Substitutions in a nanobody designed against a Burkholderiales zinc ribbon domain-containing protein

Target sequence: MAVGIAAVVSCMGGESKPGASEKTPEQLAAEEAACKADLQCWGDKNLIRATFACVPEVERQAKYSHKWIDGTLEPKFERFRWANKEHSVLTYLGDKVQFQNGFGAYQNVSYQCDYDPVAGKVLAVRTAAGRL

Starting nanobody, numbered sequentially rather than by an antibody scheme: QVQLQESGGGLVQSGGSLRLSCAASRNIFSKYAAGWYRQAPGNQRELVASIYPNGTTKYVDSVKGRFTISRDIAENTVYLQMNSLNPEDTAVYYCKGGDYDGDDFERYWGKGTQVTVSS

Here is the predicted structure of the unmutated complex.
Amino acid sequence: MAVGIAAVVSCMGGESKPGASEKTPEQLAAEEAACKADLQCWGDKNLIRATFACVPEVERQAKYSHKWIDGTLEPKFERFRWANKEHSVLTYLGDKVQFQNGFGAYQNVSYQCDYDPVAGKVLAVRTAAGRL
Amino acid sequence: QVQLQESGGGLVQSGGSLRLSCAASRNIFSKYAAGWYRQAPGNQRELVASIYPNGTTKYVDSVKGRFTISRDIAENTVYLQMNSLNPEDTAVYYCKGGDYDGDDFERYWGKGTQVTVSS
């Protein structure tokens, strides 16, 4: 979709806003709504914020010590799904942490984090033994 | 499950051009958005360009007019044509794709290809 055409007309008045988009507020809202309806778009858009919010909550699930085993180039969450599509709530999933067991050994743990990007809040975290 | 393989990186002088390729082991580029990311030493990985199933493209401001993302659906390949390169473009470039696994959307990354732009 060539959504920039209408914005070009409105920006011909010489506005110099930093990072200026040629898009109107109405076009930006439509793009946001379209992204919210598309799992790949909404999940990718909110991945960084969700990661920062979810990581402490995942760590809190460890009974003993934990350690993250993601590589320098590996995100901690590689998968996502709708938790509640109507309210734009996502579940982010990963398997890049190990929890120490009662014998001192570290075991792989998978985790799920329900994140509400509109509210900016973690709603729930679940963990299970093993990898995804 | 899906493998992504980048190629086409290398050393080039400022003002030069390179074309990166990303081959996928399955047909995912006709169905889902794909993109190129880059990571310079000491920085976070950043989006460079995206291409969507309907053919729409998006670019970060610093590369607009210089870089072009495209795809060849029949070859399961996404390209990044990089023109008018400058030293600030030096980074490892990563291809990103995705596919569904049940209700989950899963992200896939290539191993990266080094681009070095000398002054």

All structures and effects described here were predicted by computation, and none was tested experimentally.

1. Tyr100Ala + Arg107Lys, compared with the parent sequence (initially the starting nanobody), was predicted to reduce affinity sharply. In the parent's CDR3, Tyr100 lay against target Leu39, while Arg107 formed a salt bridge with target Asp44, rested on Phe80 and made a backbone hydrogen bond with Glu78. The variant could not be placed reliably on the target. Alanine removed a ring, and lysine kept the charge without arginine's flat guanidinium group, so either could have contributed.

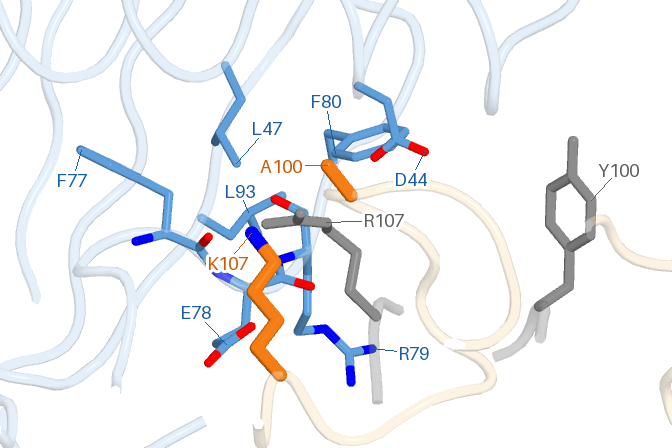
Arg107Lys + Tyr100Ala, overlaid on the parent pose near target Asp44, Glu78 and Phe80, with old side chains gray, new ones orange and target residues blue. Throughout, dashed lines are the polar contacts of just the one model drawn; the description keeps to bonds found in a majority of the models.

2. The Ala33Glu + Asp103Ser mutant was classed as roughly neutral for predicted affinity, and the parent was kept. In CDR1, Ala33 had hydrogen-bonded through its backbone to target Gln40, which Glu33 only grazed. CDR3 position 103 stayed at the fringe of target Leu39, Phe80 and Arg81, suggesting that its charge mattered little. The binder shifted, and its Arg107 came off target Phe80 with no evident net cost.

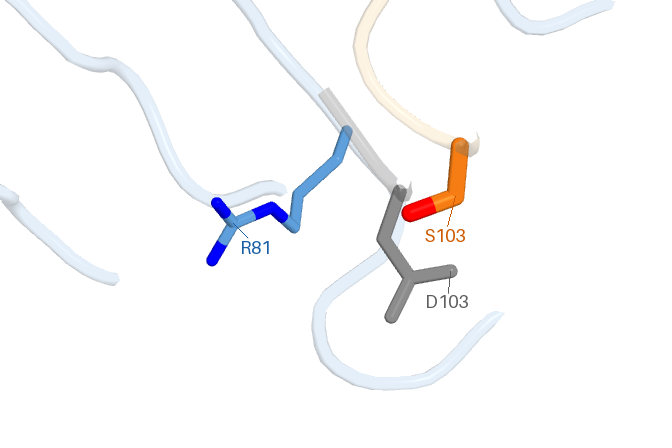
Asp103Ser beside target Arg81.

3. Swapping in Tyr52Gly + Arg107Phe gave a much stronger predicted binder, which became the parent sequence. CDR2 position 52 had no consistent target contact before or after. Phe107 gave up the salt bridge to target Asp44 but kept the backbone bond to Glu78 and, in an adjusted pose, nestled against Leu47, Pro75, Glu78 and Phe80. This largely nonpolar patch between helix and strand probably suited a hydrophobic ring better than a charge, although Gly52 may have helped indirectly.

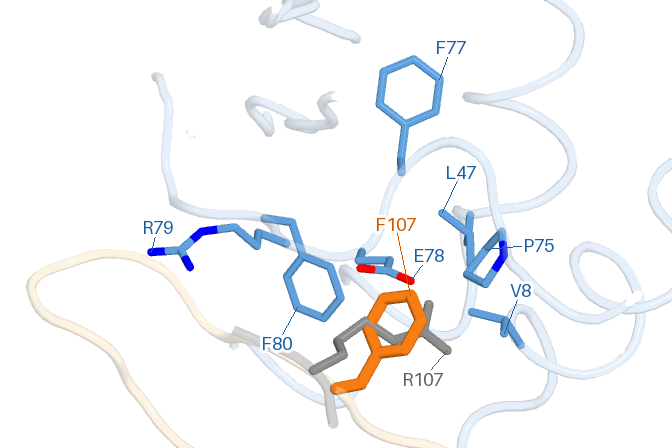
Arg107Phe among target Leu47, Pro75, Phe77, Glu78 and Phe80.

4. Gly35Ser + Phe105Val was predicted to lower affinity greatly relative to the new parent. CDR1 position 35 made no lasting target contact in either form. In CDR3, Phe105 had spanned target Leu39, Gln40 and Phe80 while pairing its backbone with that of Phe80. The shorter valine retained all but the Gln40 contact. As the binder moved, Tyr100 left target Leu39 and Asp101 lost its salt bridge to target Arg79. New packing of binder Tyr32 on Gln40 and Phe107 on Arg79 did not compensate. Valine may have underfilled the site, though an internal effect of Ser35 remained possible.

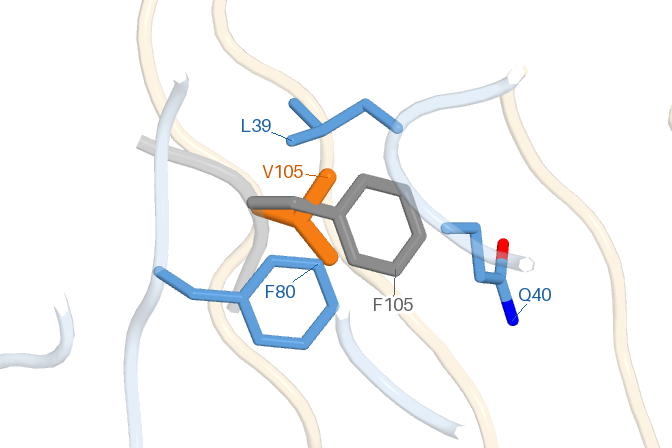
Phe105Val with target Leu39, Gln40 and Phe80.

5. The Ala33Gly + Phe105Leu mutant fell in the strongly affinity-reducing class of predictions. No dependable pose emerged. In the parent, Ala33 had touched target Met12 as well as bonding to Gln40, and glycine removed its methyl group and probably loosened CDR1. Leucine kept position 105 hydrophobic but lacked a flat face to lay across target Leu39, Gln40 and Phe80. Together with the valine result, this suggested a preference for an aromatic ring.

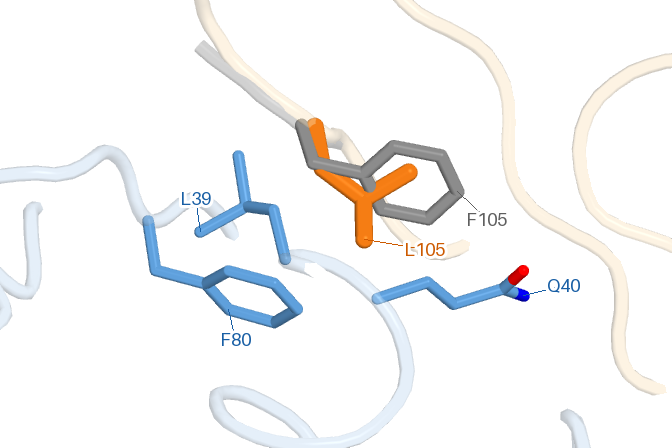
Phe105Leu, overlaid on the parent pose beside target Leu39, Gln40 and Phe80.

6. Introducing Tyr32Val + Phe105Tyr left a binder of about equal predicted strength, and the parent stood. CDR1 position 32 only brushed target Gln40 with either side chain. Tyr105 reproduced phenylalanine's packing and backbone pairing and added a hydrogen bond to target Gln40, while a shift in pose separated binder Asp101 from target Arg79. Keeping the ring appeared sufficient, and the added bond brought no net gain.

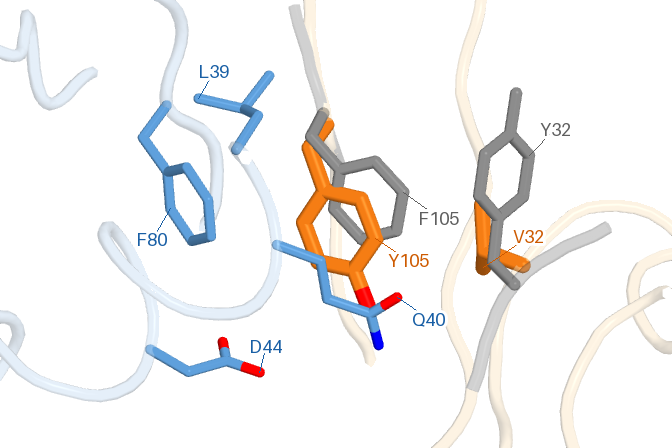
Phe105Tyr + Tyr32Val near target Leu39, Gln40, Asp44 and Phe80.

7. Against the parent sequence, Ser50Val + Phe107Ile was predicted to weaken binding substantially. In CDR2, valine lacked the hydroxyl with which Ser50 had bonded to the backbone of target Met12. Ile107 kept the backbone bond and the packing on target Glu78 and Phe80, but in the altered pose it no longer reached Leu47 or Pro75. Hydrophobicity without a ring's reach may have been insufficient, although the lost serine bond could also explain the decline.

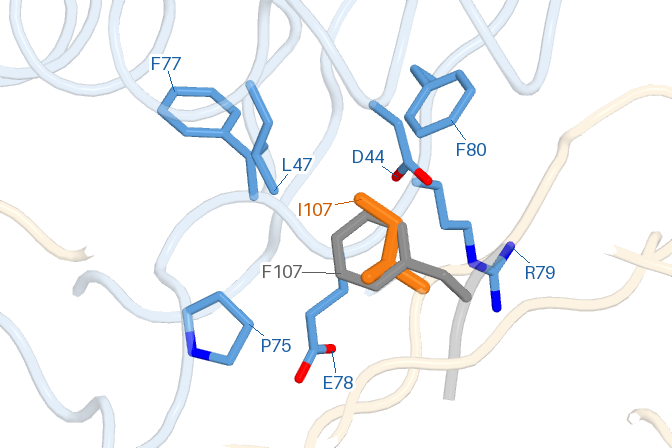
Phe107Ile among target Leu47, Pro75, Glu78 and Phe80.

8. The Lys58Tyr + Lys96Thr mutant was computed to be strongly affinity-reducing. Its position on the target was left uncertain. Lys58 in CDR2 had only skimmed target Gly14, whereas Lys96 at the base of CDR3 had formed a salt bridge with target Asp44. Threonine was too short and uncharged to replace it. With Arg107 already gone, leaving Asp44 without a positive partner was the likelier cause.

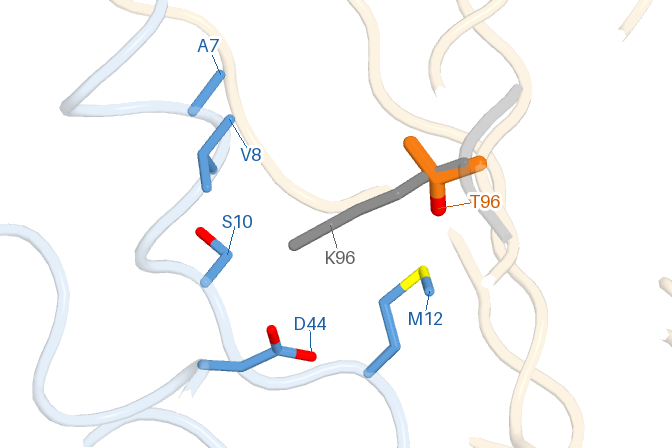
Lys96Thr, overlaid on the parent pose near target Met12 and Asp44.

9. Swapping in Asp101Tyr + Phe107Tyr produced a far weaker predicted binder. CDR3 residue 101 went from a salt bridge with target Arg79 to a glancing contact. Tyr107 hydrogen-bonded to and packed against target Asp44, keeping Leu47, Glu78 and Phe80 but losing Pro75. The pose shifted, bringing framework Gln39 onto target Leu73. Either the lost charge pair or a hydroxyl drawing the ring toward Asp44 could have been responsible.

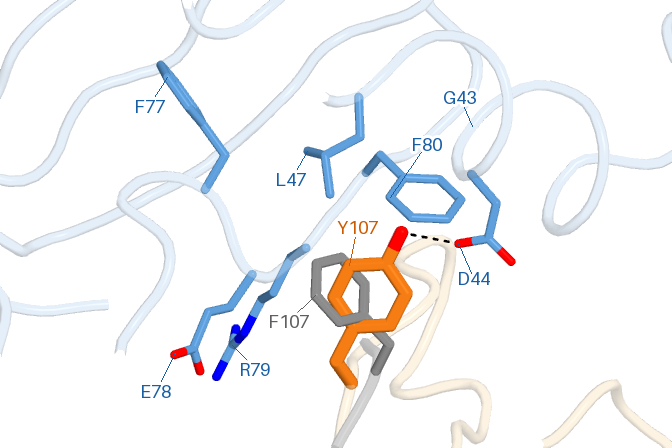
Phe107Tyr with target Asp44, Leu47, Glu78 and Phe80.

10. Asp99Glu + Asp104Arg was predicted to cut affinity markedly from that of the parent. No credible binding arrangement was found. Within CDR3, Asp99 had made no stable target contact, but Asp104 had formed salt bridges with target Arg79 and Arg81. Reversing its charge would have set an arginine against these arginines, making repulsion the most plausible explanation.

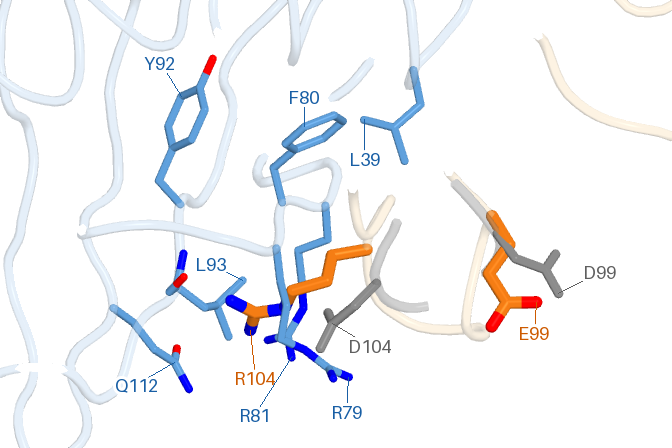
Asp104Arg + Asp99Glu, overlaid on the parent pose near target Arg79, Phe80 and Arg81.

11. For the Tyr100Leu + Asp103Ala mutant, the prediction was a large loss of affinity. Again the complex could not be modelled with confidence. Tyr100 had rested on target Leu39, and Asp103 had made only marginal contacts and earlier tolerated serine. Those contacts did not readily explain so large a decline. Placing nonpolar residues at both positions may have disturbed the CDR3 conformation.

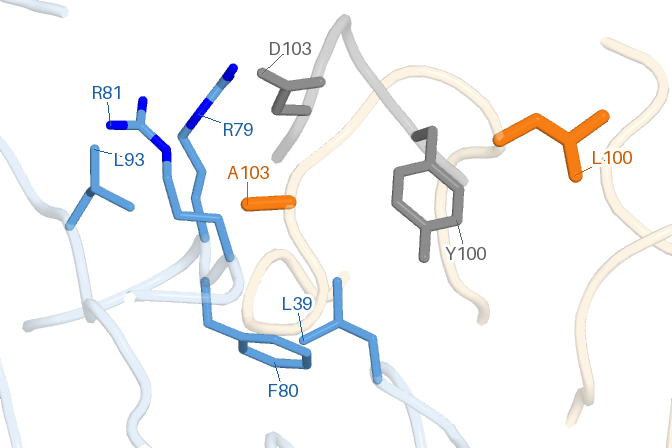
Asp103Ala + Tyr100Leu, overlaid on the parent pose near target Leu39, Phe80 and Arg81.

12. Bringing in Tyr32Lys + Asn54Ser yielded a stronger predicted binder, which was carried forward as the parent. Lys32, like the tyrosine before it, made only slight contact with target Gln40, and CDR2 position 54 had no persistent contact with either side chain. The pose shifted, but the contacts did not account for the gain, and neither substitution could be credited alone.

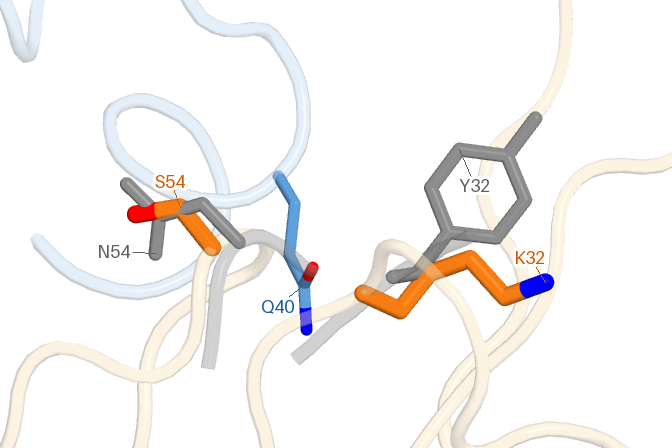
Tyr32Lys + Asn54Ser, shown with target Gln40.

13. Asp103Ser + Phe107Tyr, set against this parent, was predicted to reduce affinity greatly. Position 103 remained peripheral. Tyr107 again hydrogen-bonded to target Asp44, this time losing both Pro75 and Phe77, while framework Arg45 settled on target Leu73 in the shifted pose. Because Asp103Ser had been tolerated in trial 2 and Tyr107 also appeared in trial 9, the hydroxyl was the probable liability. It may have steered the ring out of its nonpolar seat.

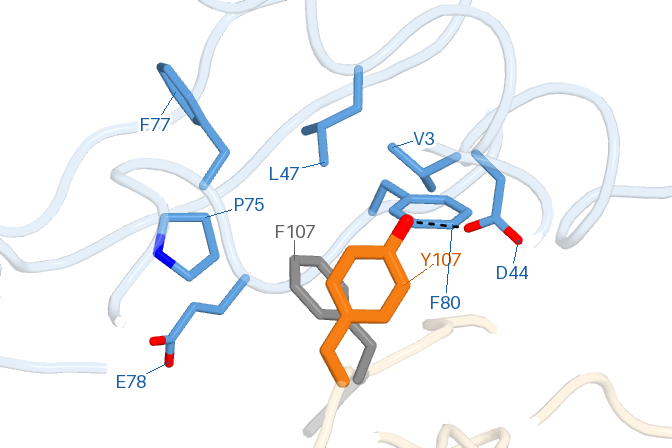
Phe107Tyr among target Asp44, Leu47, Pro75, Phe77 and Phe80.

14. The Tyr100Gln + Asp101Tyr mutant was classed as affinity-enhancing in the predictions and became the parent. Both residues actually lost contact: Gln100 only grazed target Leu39, and Tyr101 gave up the salt bridge and packing with target Arg79. The binder repositioned so that framework Gln44 met target Phe52, framework Lys111 met Leu73, and Phe107 reached Arg79. Meanwhile, binder Tyr94, Asp104 and Phe107 lost packing on target Leu73, Arg81 and Pro75, respectively. The gain may have come from this reseating. Neither Tyr100 nor Asp101 was indispensable, which pointed further toward Tyr107 as the problem in trial 9.

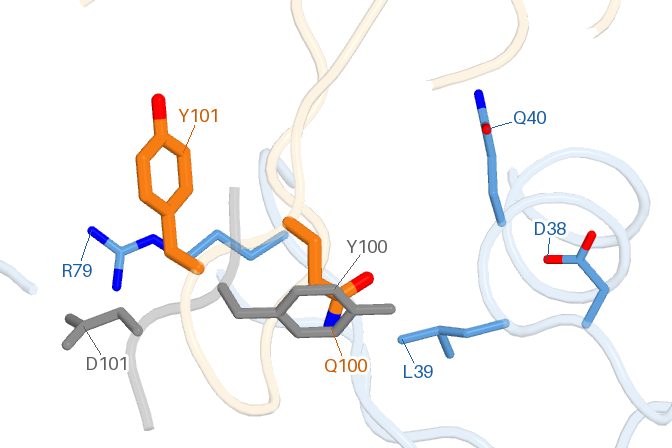
Tyr100Gln + Asp101Tyr near target Leu39, Gln40 and Arg79.

15. Exchanging in Asp104Glu + Phe107Trp left a much weaker predicted binder. The longer Glu104 kept the salt bridge to target Arg79 but only packed against Arg81. Trp107 retained the backbone bond and the Phe80 contact, yet left target Leu47, Phe77 and Arg79 for Met12, Gln40 and a hydrogen bond to Asp44. Binder Lys32 gained target Gln40 and Arg45 gained Leu73, while the Gln44 and Lys111 contacts disappeared. As with tyrosine, a larger ring bearing a hydrogen-bond donor seemed to be drawn off the nonpolar patch, though the lost Arg81 bridge may have shared the cost.

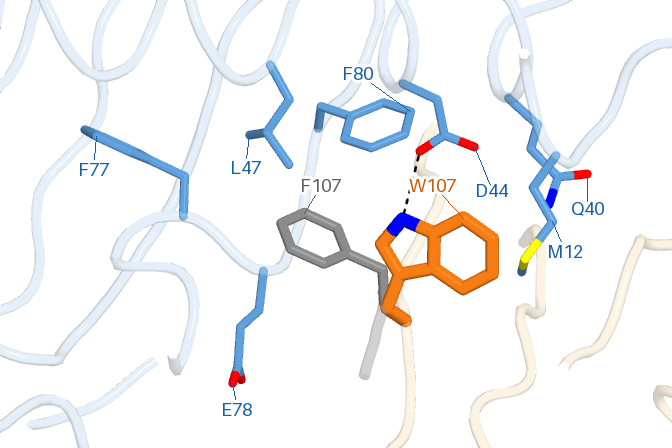
Phe107Trp with target Met12, Gln40, Asp44, Leu47 and Phe80.

16. Lys96Arg + Glu106Tyr, compared with the parent sequence, was predicted to diminish affinity severely. Locally, both looked reasonable. Arg96 kept the salt bridge to target Asp44 and added packing on Met12. In CDR3, Tyr106 removed a negative charge close to target Glu78 and hydrogen-bonded to Arg79 while still lying against it. However, the binder moved: Ala33 gained target Met12 and Phe107 regained Pro75, but Gln44 and Lys111 lost target Phe52 and Leu73. The bulkier side chains may have disrupted the parent's seating.

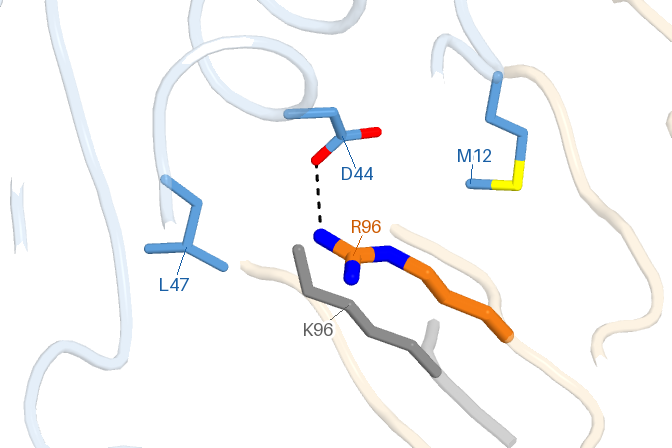
Lys96Arg near target Met12, Asp44 and Leu47.

The best design came from trial 14 and carried Tyr32Lys + Tyr52Gly + Asn54Ser + Tyr100Gln + Asp101Tyr + Arg107Phe. It had a confidently modelled interface and was predicted to bind far more strongly than the starting nanobody.

Final sequence: QVQLQESGGGLVQSGGSLRLSCAASRNIFSKKAAGWYRQAPGNQRELVASIGPSGTTKYVDSVKGRFTISRDIAENTVYLQMNSLNPEDTAVYYCKGGDQYGDDFEFYWGKGTQVTVSS

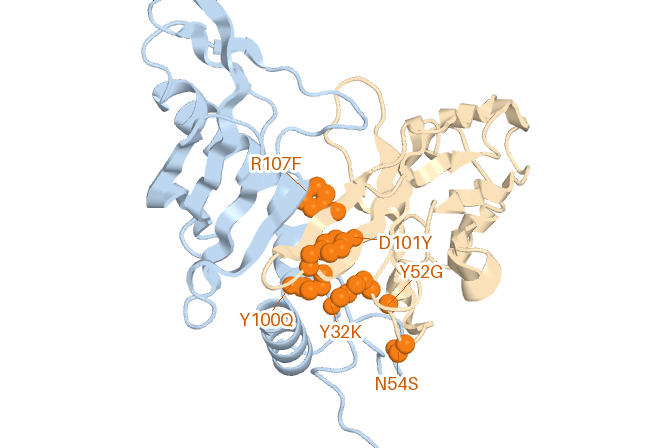
The whole final complex, with the target pale blue, the binder pale orange and side chains that differ from the start as orange spheres.

The predictions favored a CDR3 that paired with the target's strand, binder 105 with Phe80 and binder 107 with Glu78, and placed an aromatic ring at each position. At 107 they favored phenylalanine against target Leu47, Phe77 and Phe80. At 105 they accepted phenylalanine or tyrosine across target Leu39, Gln40 and Phe80. Around these rings, they favored binder Lys96 opposite target Asp44 and binder Asp104 opposite target Arg79 and Arg81. Further support in the final model came from the binder's Ala33 backbone at target Gln40, Glu106 on Arg79, and framework Gln44, Trp109 and Lys111 on Phe52, Pro75 and Leu73, respectively.

Because substitutions always came in pairs, individual preferences remained inferences. The predictions argued against aliphatic residues at 105 or 107, rings at 107 that hydrogen-bonded to target Asp44, and losing or reversing the charges at 96 and 104. Even charge-preserving changes at those two positions appeared only in variants with lower predicted affinity. Binder positions 32, 52, 54 and 101 offered more freedom, and an added hydrogen bond was not in itself a sign of a better design.